# Side-chain choices in a minibinder for a CsbD-like protein

A leucine near the end of a helix stands out on the target, a CsbD-like domain-containing protein. It lies on a strip of hydrophobic residues and glycines bordered by lysines, and a helical minibinder of 91 residues is modelled against that strip.

Target sequence: MSIGDKAEKLGGKIKEGVGKLTDNERLEHEGKADQTKADMREAAEEAGKSVKEAGDRVLGSVQDAKRDRH

Starting binder: HSPYDEFFASPRRQRLIRETASDILEFYREDGGDTAYVHVKAIFREFIRLMGKRPLVLDIIRRIAEDLKNSDSPDAQRAGRMLEAIARDLQ

All structures and effects described here come from a structure prediction model, and real binding may differ.

In the starting complex, binder residues including Phe8, Arg13, Leu16 and Ile17 surround that leucine, Leu21. The binder's second and third helices follow the strip past target Ile14 and Leu10 to Ile3. Each variant is compared with the working design, the best one so far, which is initially the starting binder.

## D23W

The mutation D23W gives a predicted loss and is set aside. Binder Asp23, in helix 2, rests against target Lys13, a suitable neighbor for a small acidic side chain. With tryptophan there, the model cannot place the binder reliably. Added bulk may be responsible, but the uncertain structure cannot confirm it.

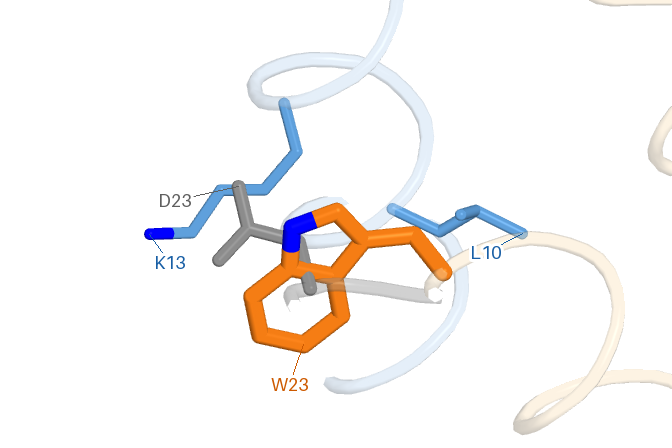
D23W beside target Leu10 and Lys13, with the old side chain in gray, the new one in orange and target residues in blue. Throughout, dashed lines are the polar contacts of just the one model drawn; some don't hold up in repeat predictions, and the text doesn't count them.

## I17K, F44V and F47E

Together, I17K, F44V and F47E leave predicted binding about the same, and the working design stands. In helix 2, Lys17 gives up the contact that isoleucine makes with target Leu21. In helix 3, Val44 only grazes target Ile14, while Glu47 meets Gly11 and Ile14 in place of the phenylalanine's Ile14, Lys15 and Val18. The binder shifts, bringing its Phe7 against target Gly17 and Lys20, which may offset some of the lost hydrophobic contact.

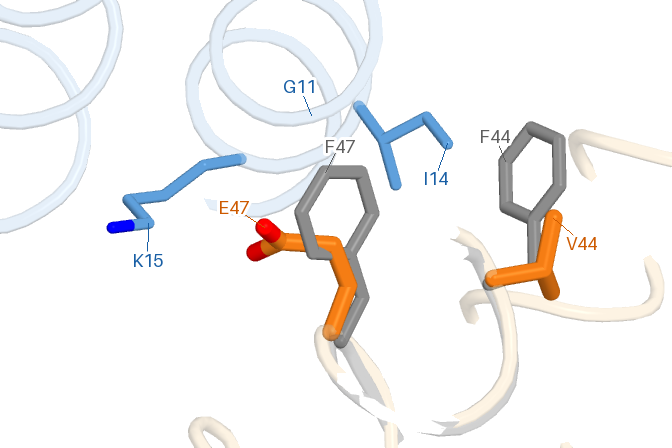
F47E and F44V near target Gly11, Ile14 and Lys15, with the old binder laid onto the new pose.

## I24L, F27V and F44M

The variant carrying I24L, F27V and F44M is a better predicted binder and becomes the working design. Leu24, in helix 2, keeps the contact with target Ile14 and adds Leu10 and Lys13. Val27 stays on target Leu10 but exchanges Ile3, Lys6 and Ala7 for Lys9 and Lys13. Met44 reaches target Gly11 as well as Ile14.

Flexible methionine may suit the shallow surface over a glycine. However, the whole binder moves, and no single mutation can take the credit.

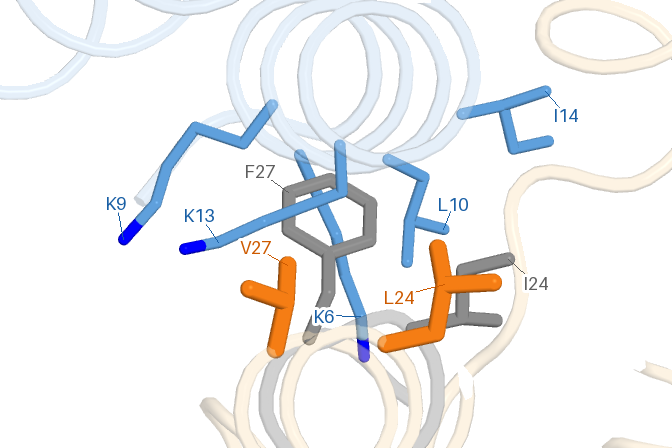
F27V and I24L near target Lys6, Lys9, Leu10, Lys13 and Ile14, with the old binder laid onto the new pose.

## Y28Q and V40A

Combining Y28Q with V40A produces a large predicted loss, so neither is kept. In the working design, Tyr28 of helix 2 has a backbone hydrogen bond with target Lys6, and Val40 of helix 3 touches target Ala7 and Leu10. The variant has no dependable docking arrangement. Both mutations remove nonpolar bulk that may support the paired helices, although their effects cannot be separated.

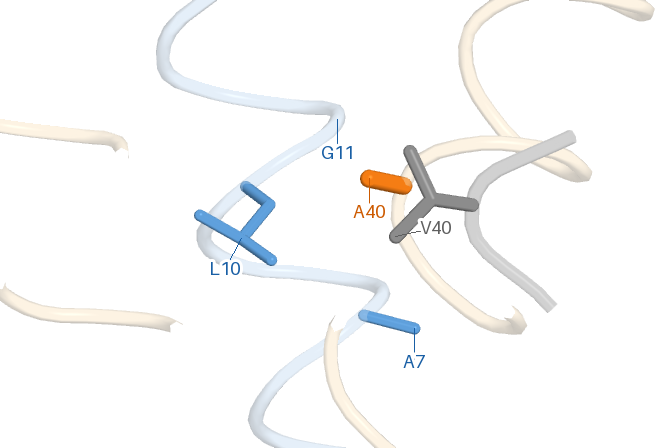
V40A near target Ala7, Leu10 and Gly11, with the variant laid onto the earlier pose.

## L24I

With L24I, the design is far less likely to bind, by the model, and leucine stays. Leu24 touches target Leu10, Lys13 and Ile14, whereas the isoleucine variant cannot be positioned with confidence. The two residues are isomers, but isoleucine branches closer to the backbone. That shape appears to fit poorly among this particular set of neighbors.

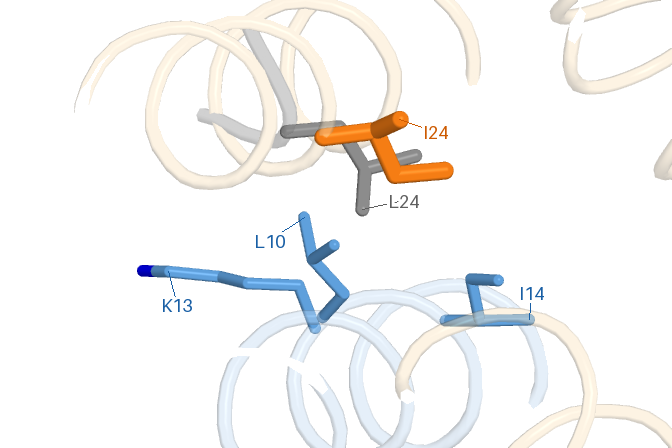
L24I near target Leu10, Lys13 and Ile14, with the variant laid onto the earlier pose.

## T20I

The mutation T20I is predicted to stabilize the complex and is carried forward. Thr20, in helix 2, lies over target Gly17; isoleucine keeps that contact and extends to Val18 and Leu21. Replacing a hydroxyl with an ethyl group plausibly suits this nonpolar patch, where glycine leaves room for a close approach. The binder also shifts, and its Glu30 forms a salt bridge with target Lys6, so part of the benefit may be indirect.

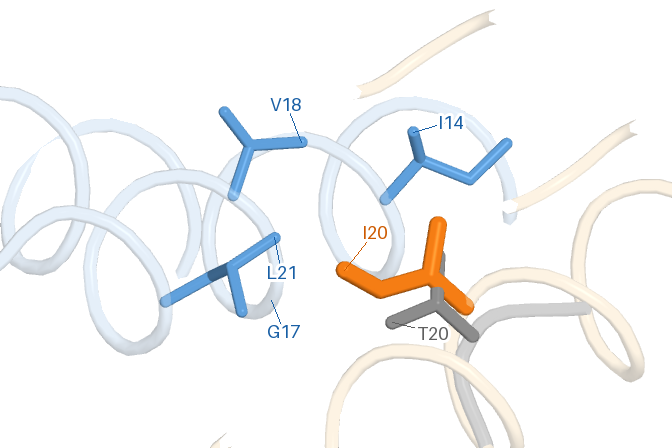
T20I near target Ile14, Gly17, Val18 and Leu21, with the old binder laid onto the new pose.

## V27F and D31N

The predicted effect of V27F with D31N is positive, and both enter the working design. Val27 at this stage touches only target Leu10, while phenylalanine spans Ile3, Lys6, Ala7 and Leu10. A turn further along helix 2, Asn31 meets target Ile3, where aspartate has no lasting contact. Binder Thr35 and His39 also close around Ile3. The broad ring probably helps cover the space above the small Ala7, though the gain belongs to the pair.

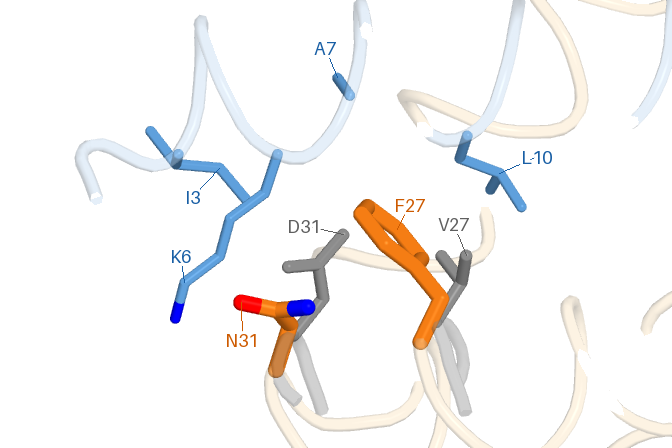
V27F and D31N near target Ile3, Lys6, Ala7 and Leu10, with the old binder laid onto the new pose.

## F47V

F47V brings a large predicted gain and is retained. Phe47, in helix 3, lies against target Ile14, Lys15 and Val18; valine only brushes these residues and Leu27. Meanwhile, binder Ile43 gains contact with target Ile14, and binder Leu50 with target Lys15. One reasonable inference is that the ring holds its neighbors away from the target, and that a compact nonpolar side chain lets them settle closer.

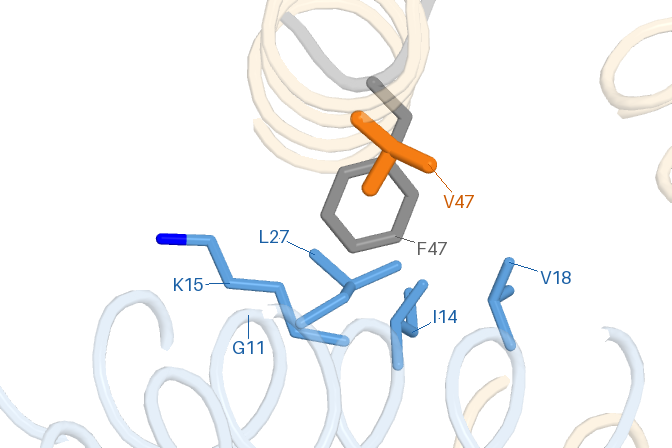
F47V near target Gly11, Ile14, Lys15, Val18 and Leu27.

## D23I, L24I and T35I

Introducing D23I, L24I and T35I makes little difference to predicted binding, and none is adopted. Each position keeps its target partner: Lys13, Ile14 and Ile3, respectively. An acid at binder position 23 thus seems dispensable here. L24I, so costly on its own earlier, is tolerated in this combination, perhaps because Leu24 now touches only Ile14 or because the other mutations compensate. A substitution's effect depends on its surroundings.

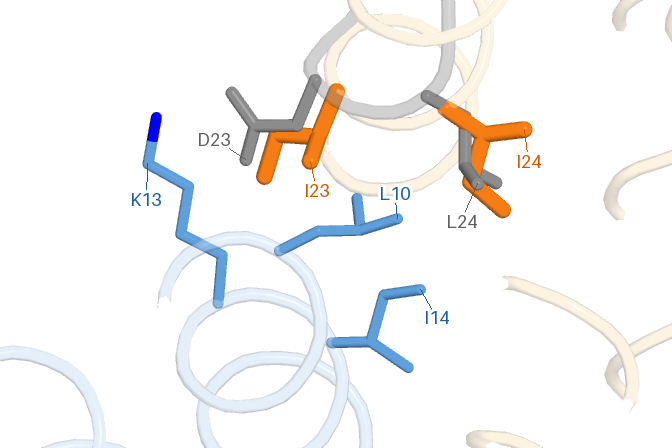
D23I and L24I near target Leu10, Lys13 and Ile14.

## N31Y, I43V and L56S

The variant with N31Y, I43V and L56S is a poorer predicted binder and is dropped. Tyr31 touches target Lys6 as well as Ile3, but binder Phe27, Thr35 and His39 all lose Ile3. Val43 trades target Leu10 for Lys15, and Ser56, in helix 4, loses the leucine's contact with target Thr22. Thinner hydrophobic coverage at any of these places could account for the result.

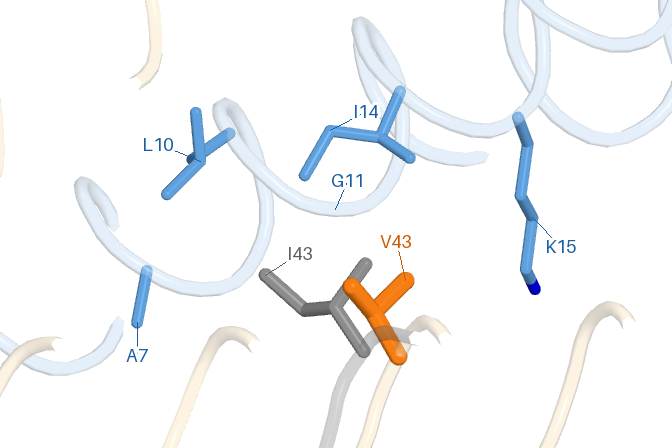
I43V near target Ala7, Leu10, Gly11, Ile14 and Lys15.

## E46K

E46K is essentially neutral in the prediction, so glutamate remains. Binder Glu46, in helix 3, sits near target Glu30, while its lysine replacement sits near target Lys15. With both charges present on this part of the target, the reversal probably exchanges one repulsion for another.

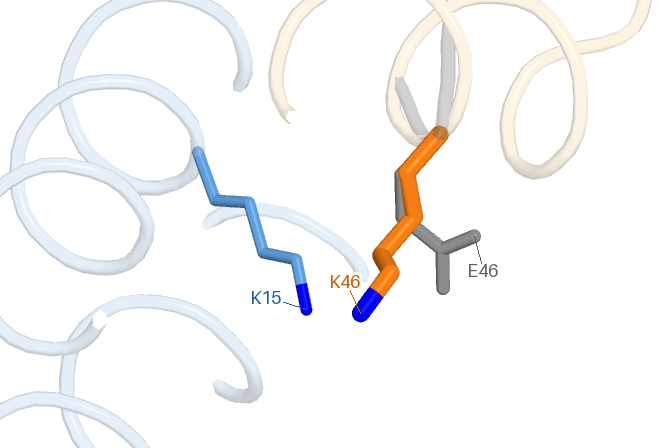
E46K beside target Lys15.

## S2N and A85S

Predicted binding is largely unchanged by S2N and A85S, and the pair is not carried forward. Binder position 2 lies in a loop and position 85 in helix 5. Neither engages the target consistently before or after mutation, which fits the lack of effect.

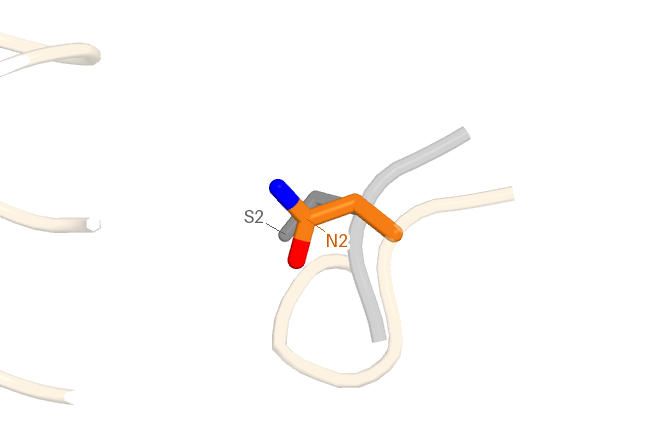
S2N, with no target residue close enough to be drawn.

## R13F

The mutation R13F is predicted to destabilize the complex greatly, and arginine is kept. Binder Arg13, in helix 2, rests on target Leu21, hydrogen-bonds to its backbone and forms a salt bridge with target Asp23. Phenylalanine preserves only the nonpolar contact, and binder Phe8, Ile17 and Ile60 lose Leu21. The arginine's polar interactions appear to hold the end of the target helix within this hydrophobic cluster.

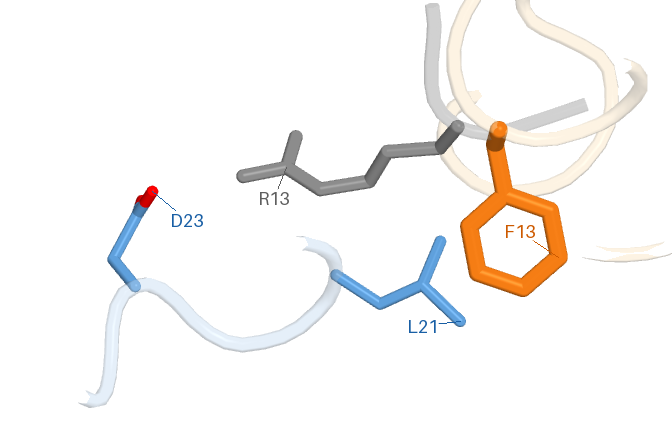
R13F near target Leu21 and Asp23.

## F8H, I20F and I43R

For F8H, I20F and I43R together, the predicted effect is strongly negative, and the working design is unchanged. His8, in helix 1, loses target Leu21. Phe20 meets target Ile14 instead of Gly17, and Arg43 keeps target Gly11 and Ile14 but loses Leu10. Each is a plausible liability: polarity beside a leucine, bulk at a close approach, and charge on a hydrophobic strip. The variant does not show which matters most.

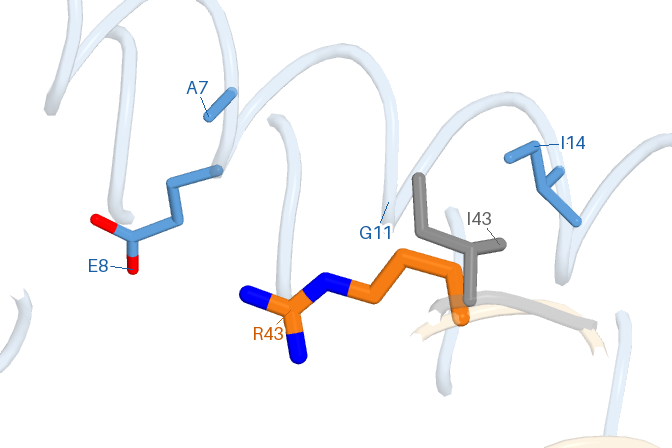
I43R near target Ala7, Glu8, Gly11 and Ile14, with the old binder laid onto the new pose.

## I20L and F27Q

I20L with F27Q makes the design less likely to bind, by the model, and both are discarded. Leu20 maintains the contact with target Gly17. Gln27 retains only Leu10 from the ring's patch, and binder Asn31 and Thr35 lose target Ile3. These changes point toward the missing ring, although a contribution from I20L cannot be excluded.

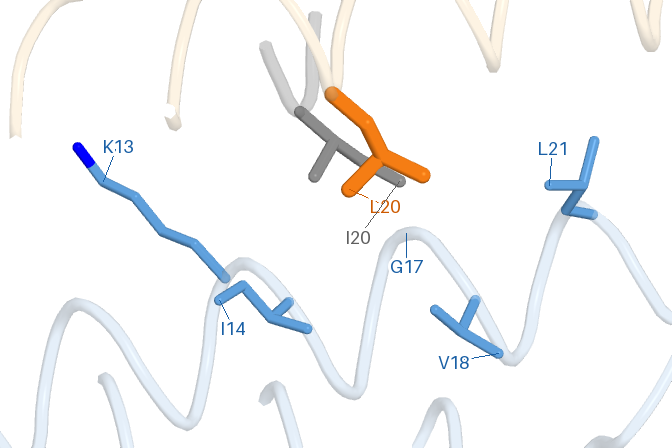
I20L near target Lys13, Ile14, Gly17, Val18 and Leu21.

## M51L

M51L yields neither a clear predicted gain nor a loss, so methionine stays. Met51, in helix 3, touches target Thr22 and Leu27, whereas leucine meets the target's loop residue Asn24. Binder Val47 also gains contact with target Val18. This edge of the interface seems to accept either arrangement.

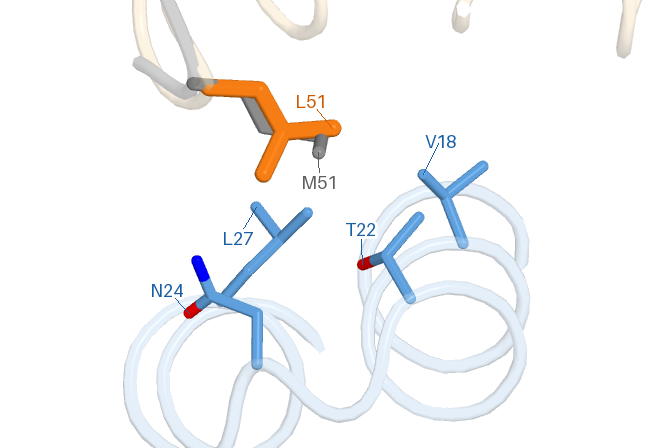
M51L near target Val18, Thr22, Asn24 and Leu27.

## F27I and I60L

The variant combining F27I and I60L is a much poorer predicted binder and is not kept. Leu60, in helix 4, touches target Val18 and Leu21 just as isoleucine does, although binder Ile17 loses Leu21. Ile27 contacts target Leu10 and Ile14 but gives up Ile3, Lys6 and Ala7, and binder Asn31 and Thr35 again lose Ile3. Removing the ring is a likely cause, but altered packing around Leu21 may contribute.

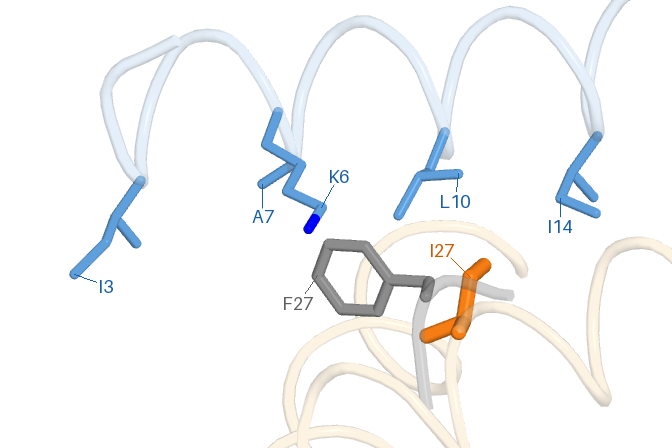
F27I near target Ile3, Lys6, Ala7, Leu10 and Ile14.

## The resulting design: T20I, I24L, D31N, F44M and F47V

The best design overall is the working design established with F47V. It is a far better predicted binder than the start, and its interface is modelled with confidence.

Final binder: HSPYDEFFASPRRQRLIREIASDLLEFYRENGGDTAYVHVKAIMREVIRLMGKRPLVLDIIRRIAEDLKNSDSPDAQRAGRMLEAIARDLQ

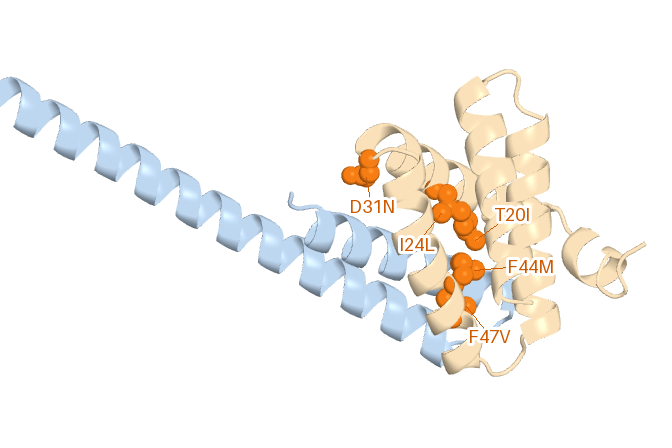
The final complex, with the target in pale blue, the binder in pale orange and side chains that differ from the start as orange spheres.

## What this target wants from a binder

The predictions favor hydrophobic coverage of the whole strip, secured at one end by polar interactions. There, binder Phe8, Leu16, Ile17 and Ile60 enclose target Leu21, while Arg12 and Arg13 hydrogen-bond to the target backbone and pair with its Asp23. At the other end, the favored design places an aromatic Phe27 across target Ile3, Lys6, Ala7 and Leu10, with binder Asn31, Thr35 and His39 around Ile3.

In between, the model prefers nonpolar side chains of moderate size: Ile20 over target Gly17, and Leu24, Ile43 and Met44 around target Ile14. A small valine at binder position 47 is strongly favored over phenylalanine, while positions 46 and 51 tolerate the alternatives tried.

The clearest changes to avoid, by the predictions, are removing the polar interactions of Arg13 and placing large rings at binder positions 23 or 47; isoleucine at 24 is a risk that depends on context. Combined mutations also argue, less directly, against replacing Phe27 in the final arrangement, shrinking Tyr28 and Val40 together, or making Ile43 smaller or charged.